Exploring a minibinder's interface with a tRNA deaminase

The target is a tRNA-specific adenosine deaminase from Burkholderiaceae, an enzyme that converts adenosine to inosine in tRNA. The site centers on an arginine-rich helix near its C-terminus.

Target sequence: MIAVSKSASADEIDSTAAERDRRFMALAQVAAEKARALGEVPVGAVLVRGDDVISTGFNHPIGAHDPSAHAEMAALRAASIALENYRLPGCELFVTLEPCIMCAGAIMHARIARVVFGAHDPKTGACGSVVDAFAIGNLNHHTTVTGGILGEECANALRSFFAERRRETKAARDARNAGLADPTDPLLPRP

The starting binder, 91 residues long: MNKYQRAQEILNSMTAEQRRDFLSRAFGIPADFSEDQLDDAVIGLEYGHDPNGGASKIDRVLQNDEEIERSKSRLTPAQRAVFEEIVRILR

Here is the predicted structure of the unmutated complex.
């Protein structure tokens, strides 16, 4: 059981940077669970400057009655208040799901230095899936994009949420079918 | 119950065959969707997240009066009653 250690290499240094990205994405996943606890699609975001967490955000458009209440928007708003600036240069935004076109626009207005996302969003993703908002040179202010950090884990959280919703739907149908055989069910038509 | 739960309750009162035929005729949902994909289409409507594209098909109809009238023309009288109630609830 004797381990043989190796000198650090350029690949190990790159792996250390990847470990940092995974740490902050894991914090974004913690924020995503707050959305899930409220019955919202579990998307979370963490905004950092250097190694300091400045803000977190989670998806809540249903509860807030606000189609713009995405995790990224919450994180950007909270960080802007904390730093007393609507521009957040040098900040990195970690989000569990590829930003949509709305959030990509807000990220560019905020002058975010780097966006890091987890799962790709083939339906509404604006960081390479449906469109690439950051490739539009006249709009982008040098924001760089990294995708796929904890991508499978972030995608699993989304799949798990919708699998749970499907199970609930099937359970409701099964309960309704049993209730339709019960003449005392108050939801049945009266005789 | 919120409006999406109310719409789901109406769909849940149908048999699987009735629900598939209704969703296909009313909204153009592919007839070969699995039961999970049919459920995902309606669930995705509430949450705005739908990897199979089913919720987008429902939204397209609900957002456009001309599409609503076209859907009615493809429906049996019983299906039309269900459709009109779902439109009333979700619009």
């Amino acid at each position: 059981m004797i381990a043989v250690s190796k000198s650090a290499s350029a690949d190990e240094i790159d792996s250390t940077a990847a470990e940092r990205d995974r740490r902050f994405m894991a914090l974004a996943q913690v924020a995503a669970e707050k959305a899930r606890a409220l019955g919202e699609v579990p998307v979370g975001a963490v905004l950092v400057r250097g190694d300091d967490v400045i803000s977190t955000g989670f998806n809540h458009p249903i509860g807030a009655h606000d189609p713009s209440a995405h995790a990224e928007m919450a994180a950007l708003r909270a960080a802007s208040i904390a730093l007393e600036n609507y521009r957040l240069p040098g900040c990195e935004l970690f989000v569990t799901l590829e930003p949509c076109i709305m959030c990509a626009g807000a990220i560019m207005h905020a002058r975010i230095a780097r966006v890091v996302f987890g799962a790709h969003d083939p339906k509404t993703g604006a960081c390479g899936s449906v469109v690439d908002a950051f490739a539009i040179g006249n709009l982008n202010h040098h924001t760089t994009v990294t995708g796929g950090i904890l991508g499978e884990e972030c995608a699993n959280a989304l799949r798990s949420f919708f699998a749970e919703r499907r199970r609930e739907t099937k359970a409701a149908r099964d309960a309704r079918n049993a209730g339709l055989a019960d003449p005392t069910d108050p939801l049945l038509p009266r005789p | 119950m919120n409006k999406y739960q109310r719409a789901q309750e109406i769909l849940n009162s149908m048999t699987a065959e009735q629900r598939r035929d209704f969703l296909s005729r009313a909204f153009g949902i592919p007839a070969d969707f699995s039961e999970d994909q049919l459920d995902d289409a309606v669930i995705g409507l509430e949450y705005g997240h739908d990897p199979n594209g089913g919720a987008s098909k429902i939204d397209r109809v609900l957002q456009n009066d001309e599409e609503i009238e076209r859907s009615k023309s493809r429906l049996t009288p019983a299906q039309r009653a269900v459709f009109e109630e779902i439109v009333r609830i979700l619009r």

The binder's third helix lies against target F162, R165, R166, K170 and R173, while its first helix reaches T169, R173 and R176. All structures and outcomes here come from prediction, not from experiments. Each mutant is compared with the parent, the best design so far, and mutations always refer to the binder.

E46→D makes the modelled interaction much weaker. In the third helix, E46 only grazes target I62, and the mutant has no reliable pose. Aspartate is shorter and less favorable in helices, but so faint a contact does not explain the loss.

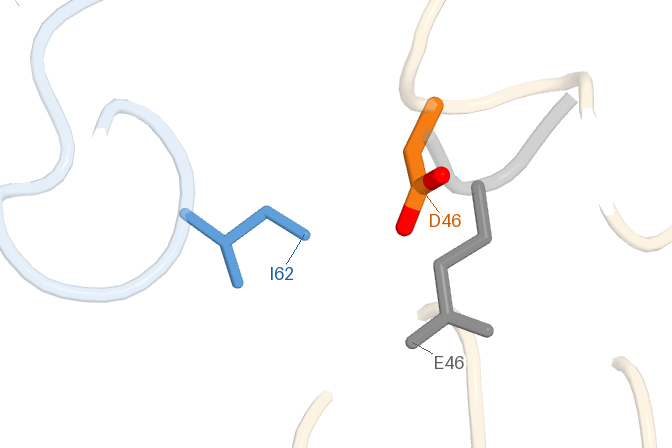
E46→D near target I62, with the old side chain gray, the new one orange and the target blue. Each close-up shows one of several predicted models, with close polar atoms joined by dashes; only those that persist from model to model count as bonds in the text.

With D39→E, the modelled interaction weakens sharply. D39, in the same helix, forms a salt bridge with target R173, whereas the mutant cannot be placed with confidence. The charge is unchanged, so side-chain length may matter here.

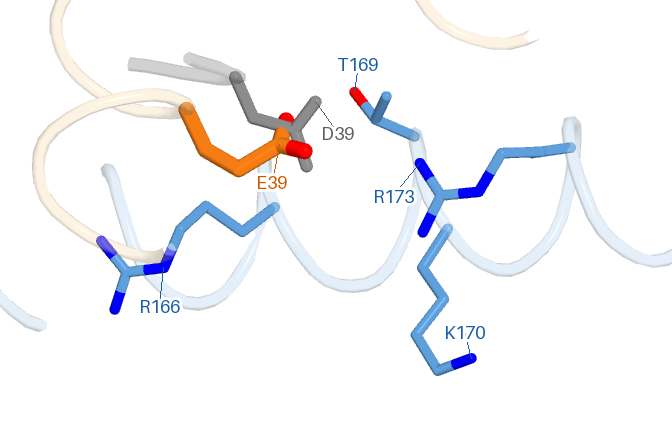
D39→E with target R166, T169, K170 and R173.

D50→G gives a weaker modelled interaction. Either residue at this loop position merely brushes target K123. Binder E46 gains a salt bridge to target R165, but D36 loses its bridge to R166 and the first helix loses contacts. Glycine may loosen the loop and shift the fit.

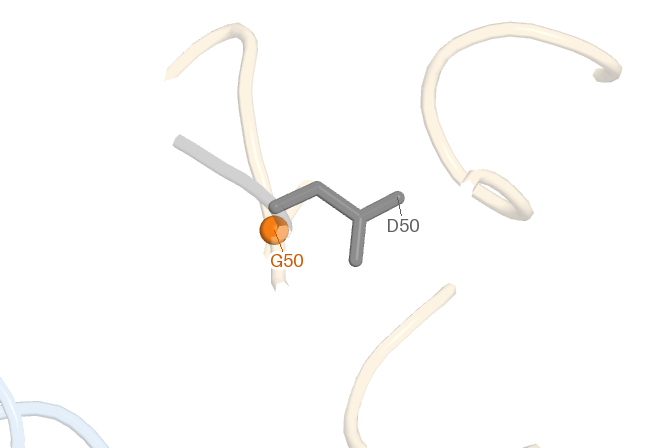
D50→G, with no target residue close enough to draw.

N12→E + I43→V greatly weakens the modelled interaction. In the parent, first-helix N12 hydrogen-bonds to target R173, and third-helix I43 rests against target F162, R165 and R166. No dependable pose emerges for the mutant. Valine could leave a gap, though either mutation may be responsible.

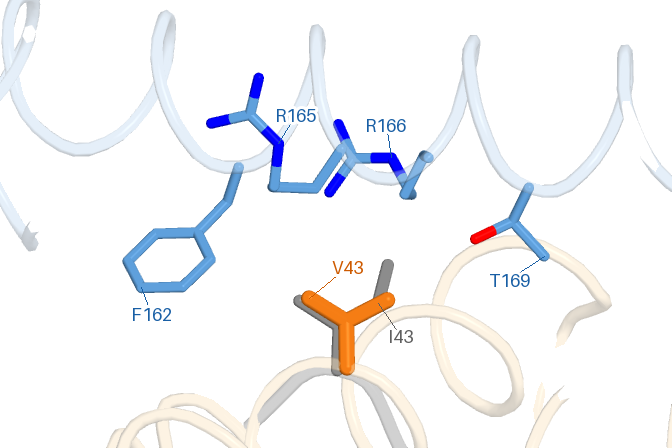
I43→V, overlaid on the parent's pose, with target F162, R165, R166 and T169.

For D39→H + D50→F, the modelled interaction is far weaker. The pair removes the acid that bridges to target R173 and the one near target K123, and the pose becomes uncertain. Losing negative charge at a basic site is a plausible cause.

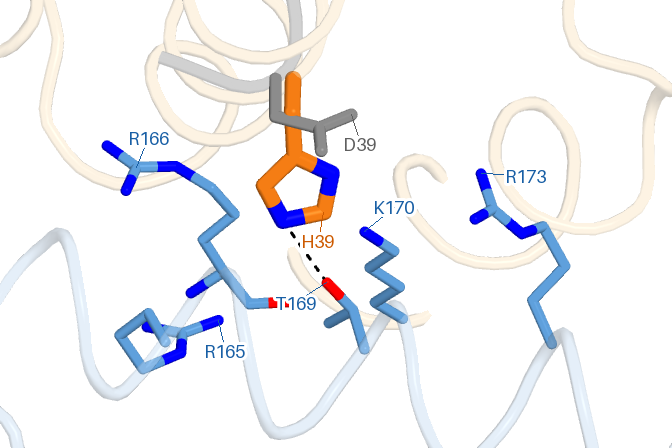
D39→H among target R165, R166, T169, K170 and R173.

H49→F + V82→A makes the modelled interaction stronger. In the loop after the third helix, H49 touches only target F162, while F49 also reaches V41, L97 and L158, a hydrophobic pocket well suited to a nonpolar ring. Binder D40 and P51 now meet F162 as Y47 leaves it. Position 82, in the sixth helix, has no steady target contact, so F49 is the likelier cause, although it is not tested alone. This mutant becomes the parent.

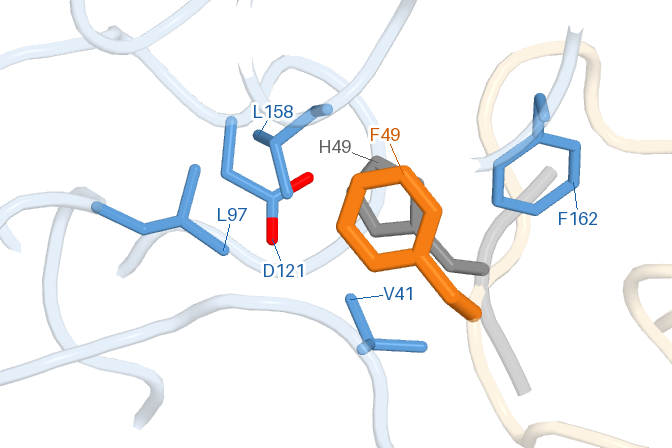
H49→F with target V41, L97, D121, L158 and F162.

N12→E on its own leaves the modelled interaction weaker. Glutamate trades the hydrogen bond to target R173 for a salt bridge and also touches target R176, while binder Q8 loses target T169. A new charge pair need not help, perhaps because exposed charges are already well solvated.

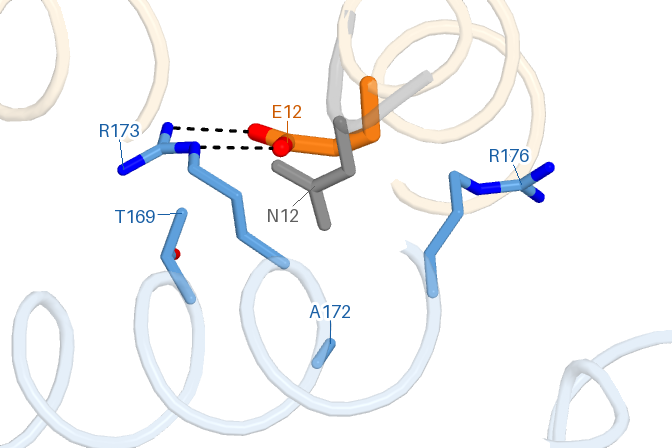
N12→E beside target T169, A172, R173 and R176.

The modelled interaction becomes much weaker with N12→D + I43→S. D12 forms salt bridges with target R173 and R176, but small, polar S43 keeps only F162, giving up R165 and R166. Binder D40 and P51 also lose F162. Reduced central packing probably outweighs the new bridges, though the mutations are not separated.

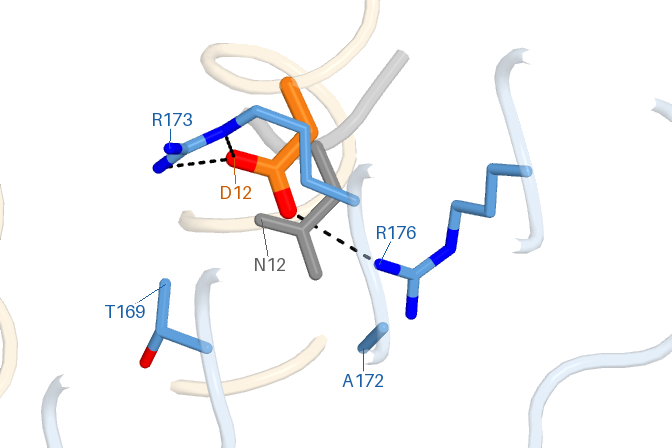
N12→D beside target T169, A172, R173 and R176.

P51→I strengthens the modelled interaction. Both loop residues lie against target F162, and neighboring binder D50 now settles against target K123. Isoleucine may cover the aromatic ring better, or removing proline may let the loop adjust. I51 joins F49 and A82 in the parent.

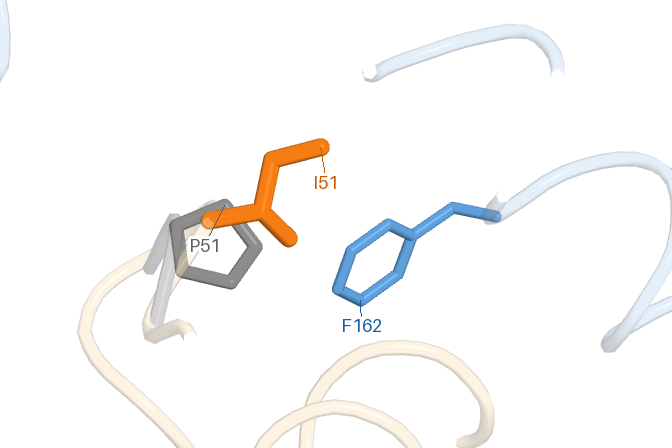
P51→I next to target F162.

F49→M + D50→I yields a much weaker modelled interaction. M49 retains target F162 but loses V41, L97 and L158, suggesting that a flexible chain fills the pocket less well than a ring. I50 still touches target K123 but cannot complement its charge, and binder D36 loses its salt bridge to target R166. Both mutations may contribute.

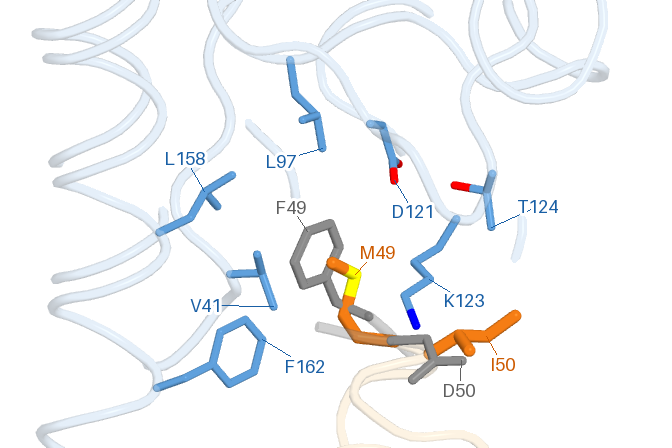
F49→M + D50→I with target V41, L97, K123, L158 and F162.

Under D40→E + D50→E, the modelled interaction gets weaker. Third-helix E40 keeps the salt bridge to target R166 but loses F162, while E50 remains against target K123. Both charges survive, so the longer side chains may simply fit less well.

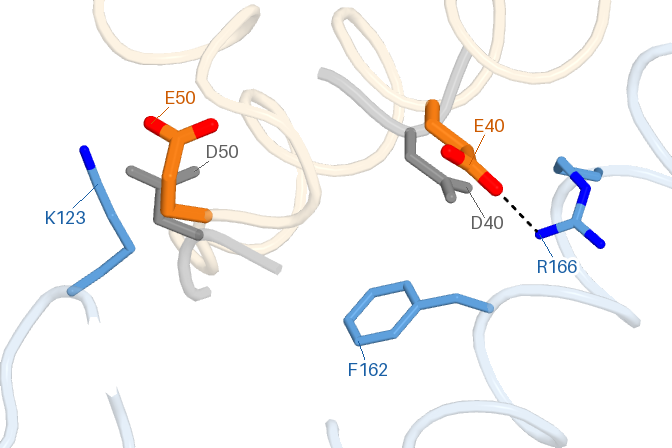
D40→E + D50→E with target K123, F162 and R166.

F49→Y weakens the modelled interaction. Tyrosine touches the same target residues, V41, L97, L158 and F162, so the contacts alone do not explain the result. Its hydroxyl is probably costly to bury among nonpolar side chains.

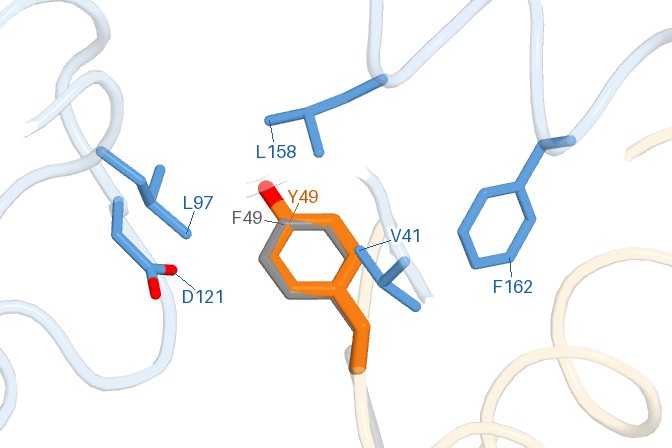
F49→Y with target V41, L97, D121, L158 and F162.

With S13→P + I51→A, the result is a weaker modelled interaction. P13 sits closer against target R176 than serine does, but proline can disturb the first helix. A51 loses target F162 and only skims K123. Either helix strain or lost packing could account for the outcome.

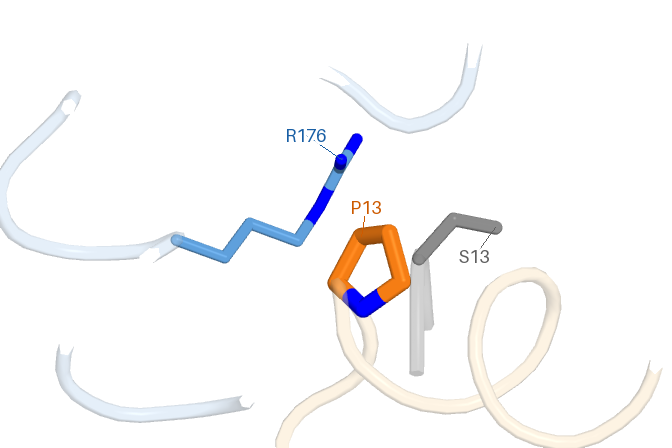
S13→P near target R176.

N12→S + F33→Y leaves the modelled interaction about the same. S12 keeps contact with target R173 and adds a hydrogen bond, while loop position 33 stays without a steady target contact. Binder D39 gains a salt bridge to target K170 and Q8 loses T169, changes that may cancel. The parent is retained.

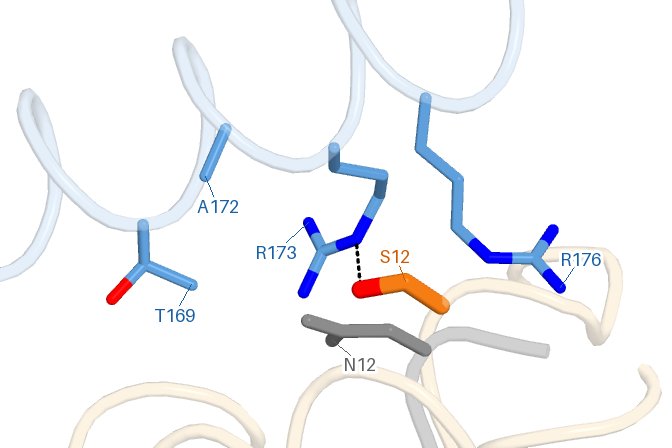
N12→S beside target T169, A172, R173 and R176.

N12→E + D36→E makes the modelled interaction far weaker. E12 again forms a salt bridge with target R173. In the third helix, E36 still touches target R166 but loses the bridges D36 makes to R166 and K170. That loss probably adds to the cost seen for E12 alone on an earlier parent.

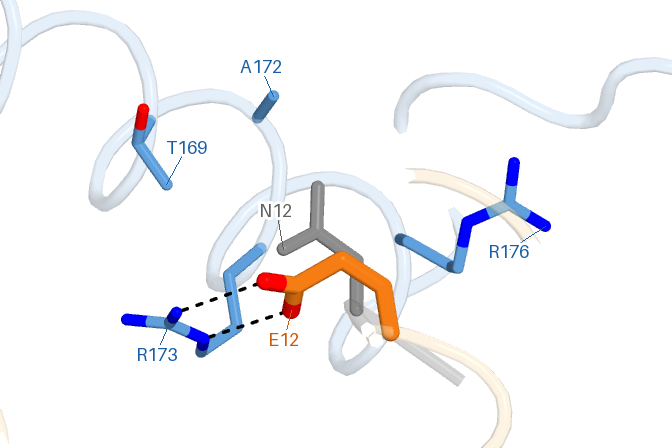
N12→E with target T169, A172, R173 and R176.

For S13→W + D39→W, the modelled interaction comes out weaker. W13 spreads over target R176, L180, L188 and R190, where serine just grazes R176. W39 lies against target R166, T169 and R173 but cannot keep the R173 salt bridge, and binder D36 loses its bridge to K170. The broader contact apparently does not repay the lost charge pairing.

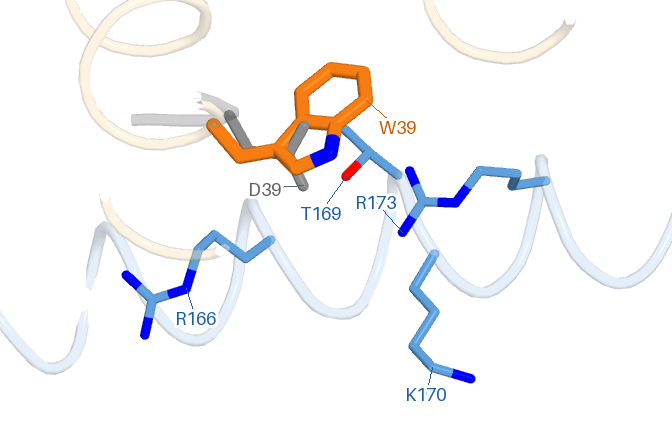
D39→W with target R166, T169, K170 and R173.

The best design overall carries H49→F + V82→A + P51→I. Its predicted interface is confident, and its modelled interaction is much stronger than that of the starting binder.

Final sequence: MNKYQRAQEILNSMTAEQRRDFLSRAFGIPADFSEDQLDDAVIGLEYGFDINGGASKIDRVLQNDEEIERSKSRLTPAQRAAFEEIVRILR

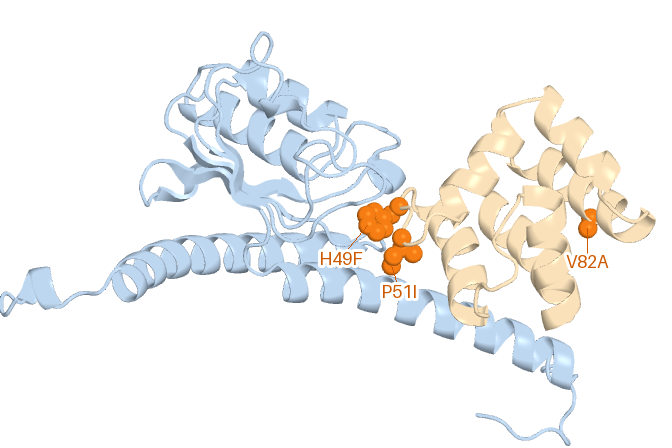
The final complex, target pale blue and binder pale orange, with side chains that differ from the start as orange spheres.

The predictions favor a binder that pairs hydrophobic packing around target F162 with short acids along the basic helix. Binder position 49 does best with phenylalanine, in the pocket of target V41, L97, L158 and F162, and position 51 with isoleucine against F162. Binder I43 covers target F162, R165 and R166, and Y47, never varied here, meets V41, I62, F161 and R165. Aspartates are favored at binder positions 36, 39 and 40, facing target R166, K170 and R173, and at 50, beside K123. Position 12 suits a small, neutral polar residue against target R173.

The predictions disfavor a hydroxyl on the ring at 49, shortening E46, an acid at 12, and lengthening or removing the interface aspartates. Smaller residues at 43 and 51, methionine at 49 and tryptophans at 13 and 39 also look unfavorable, though these and several of the aspartate replacements appear only in double mutants.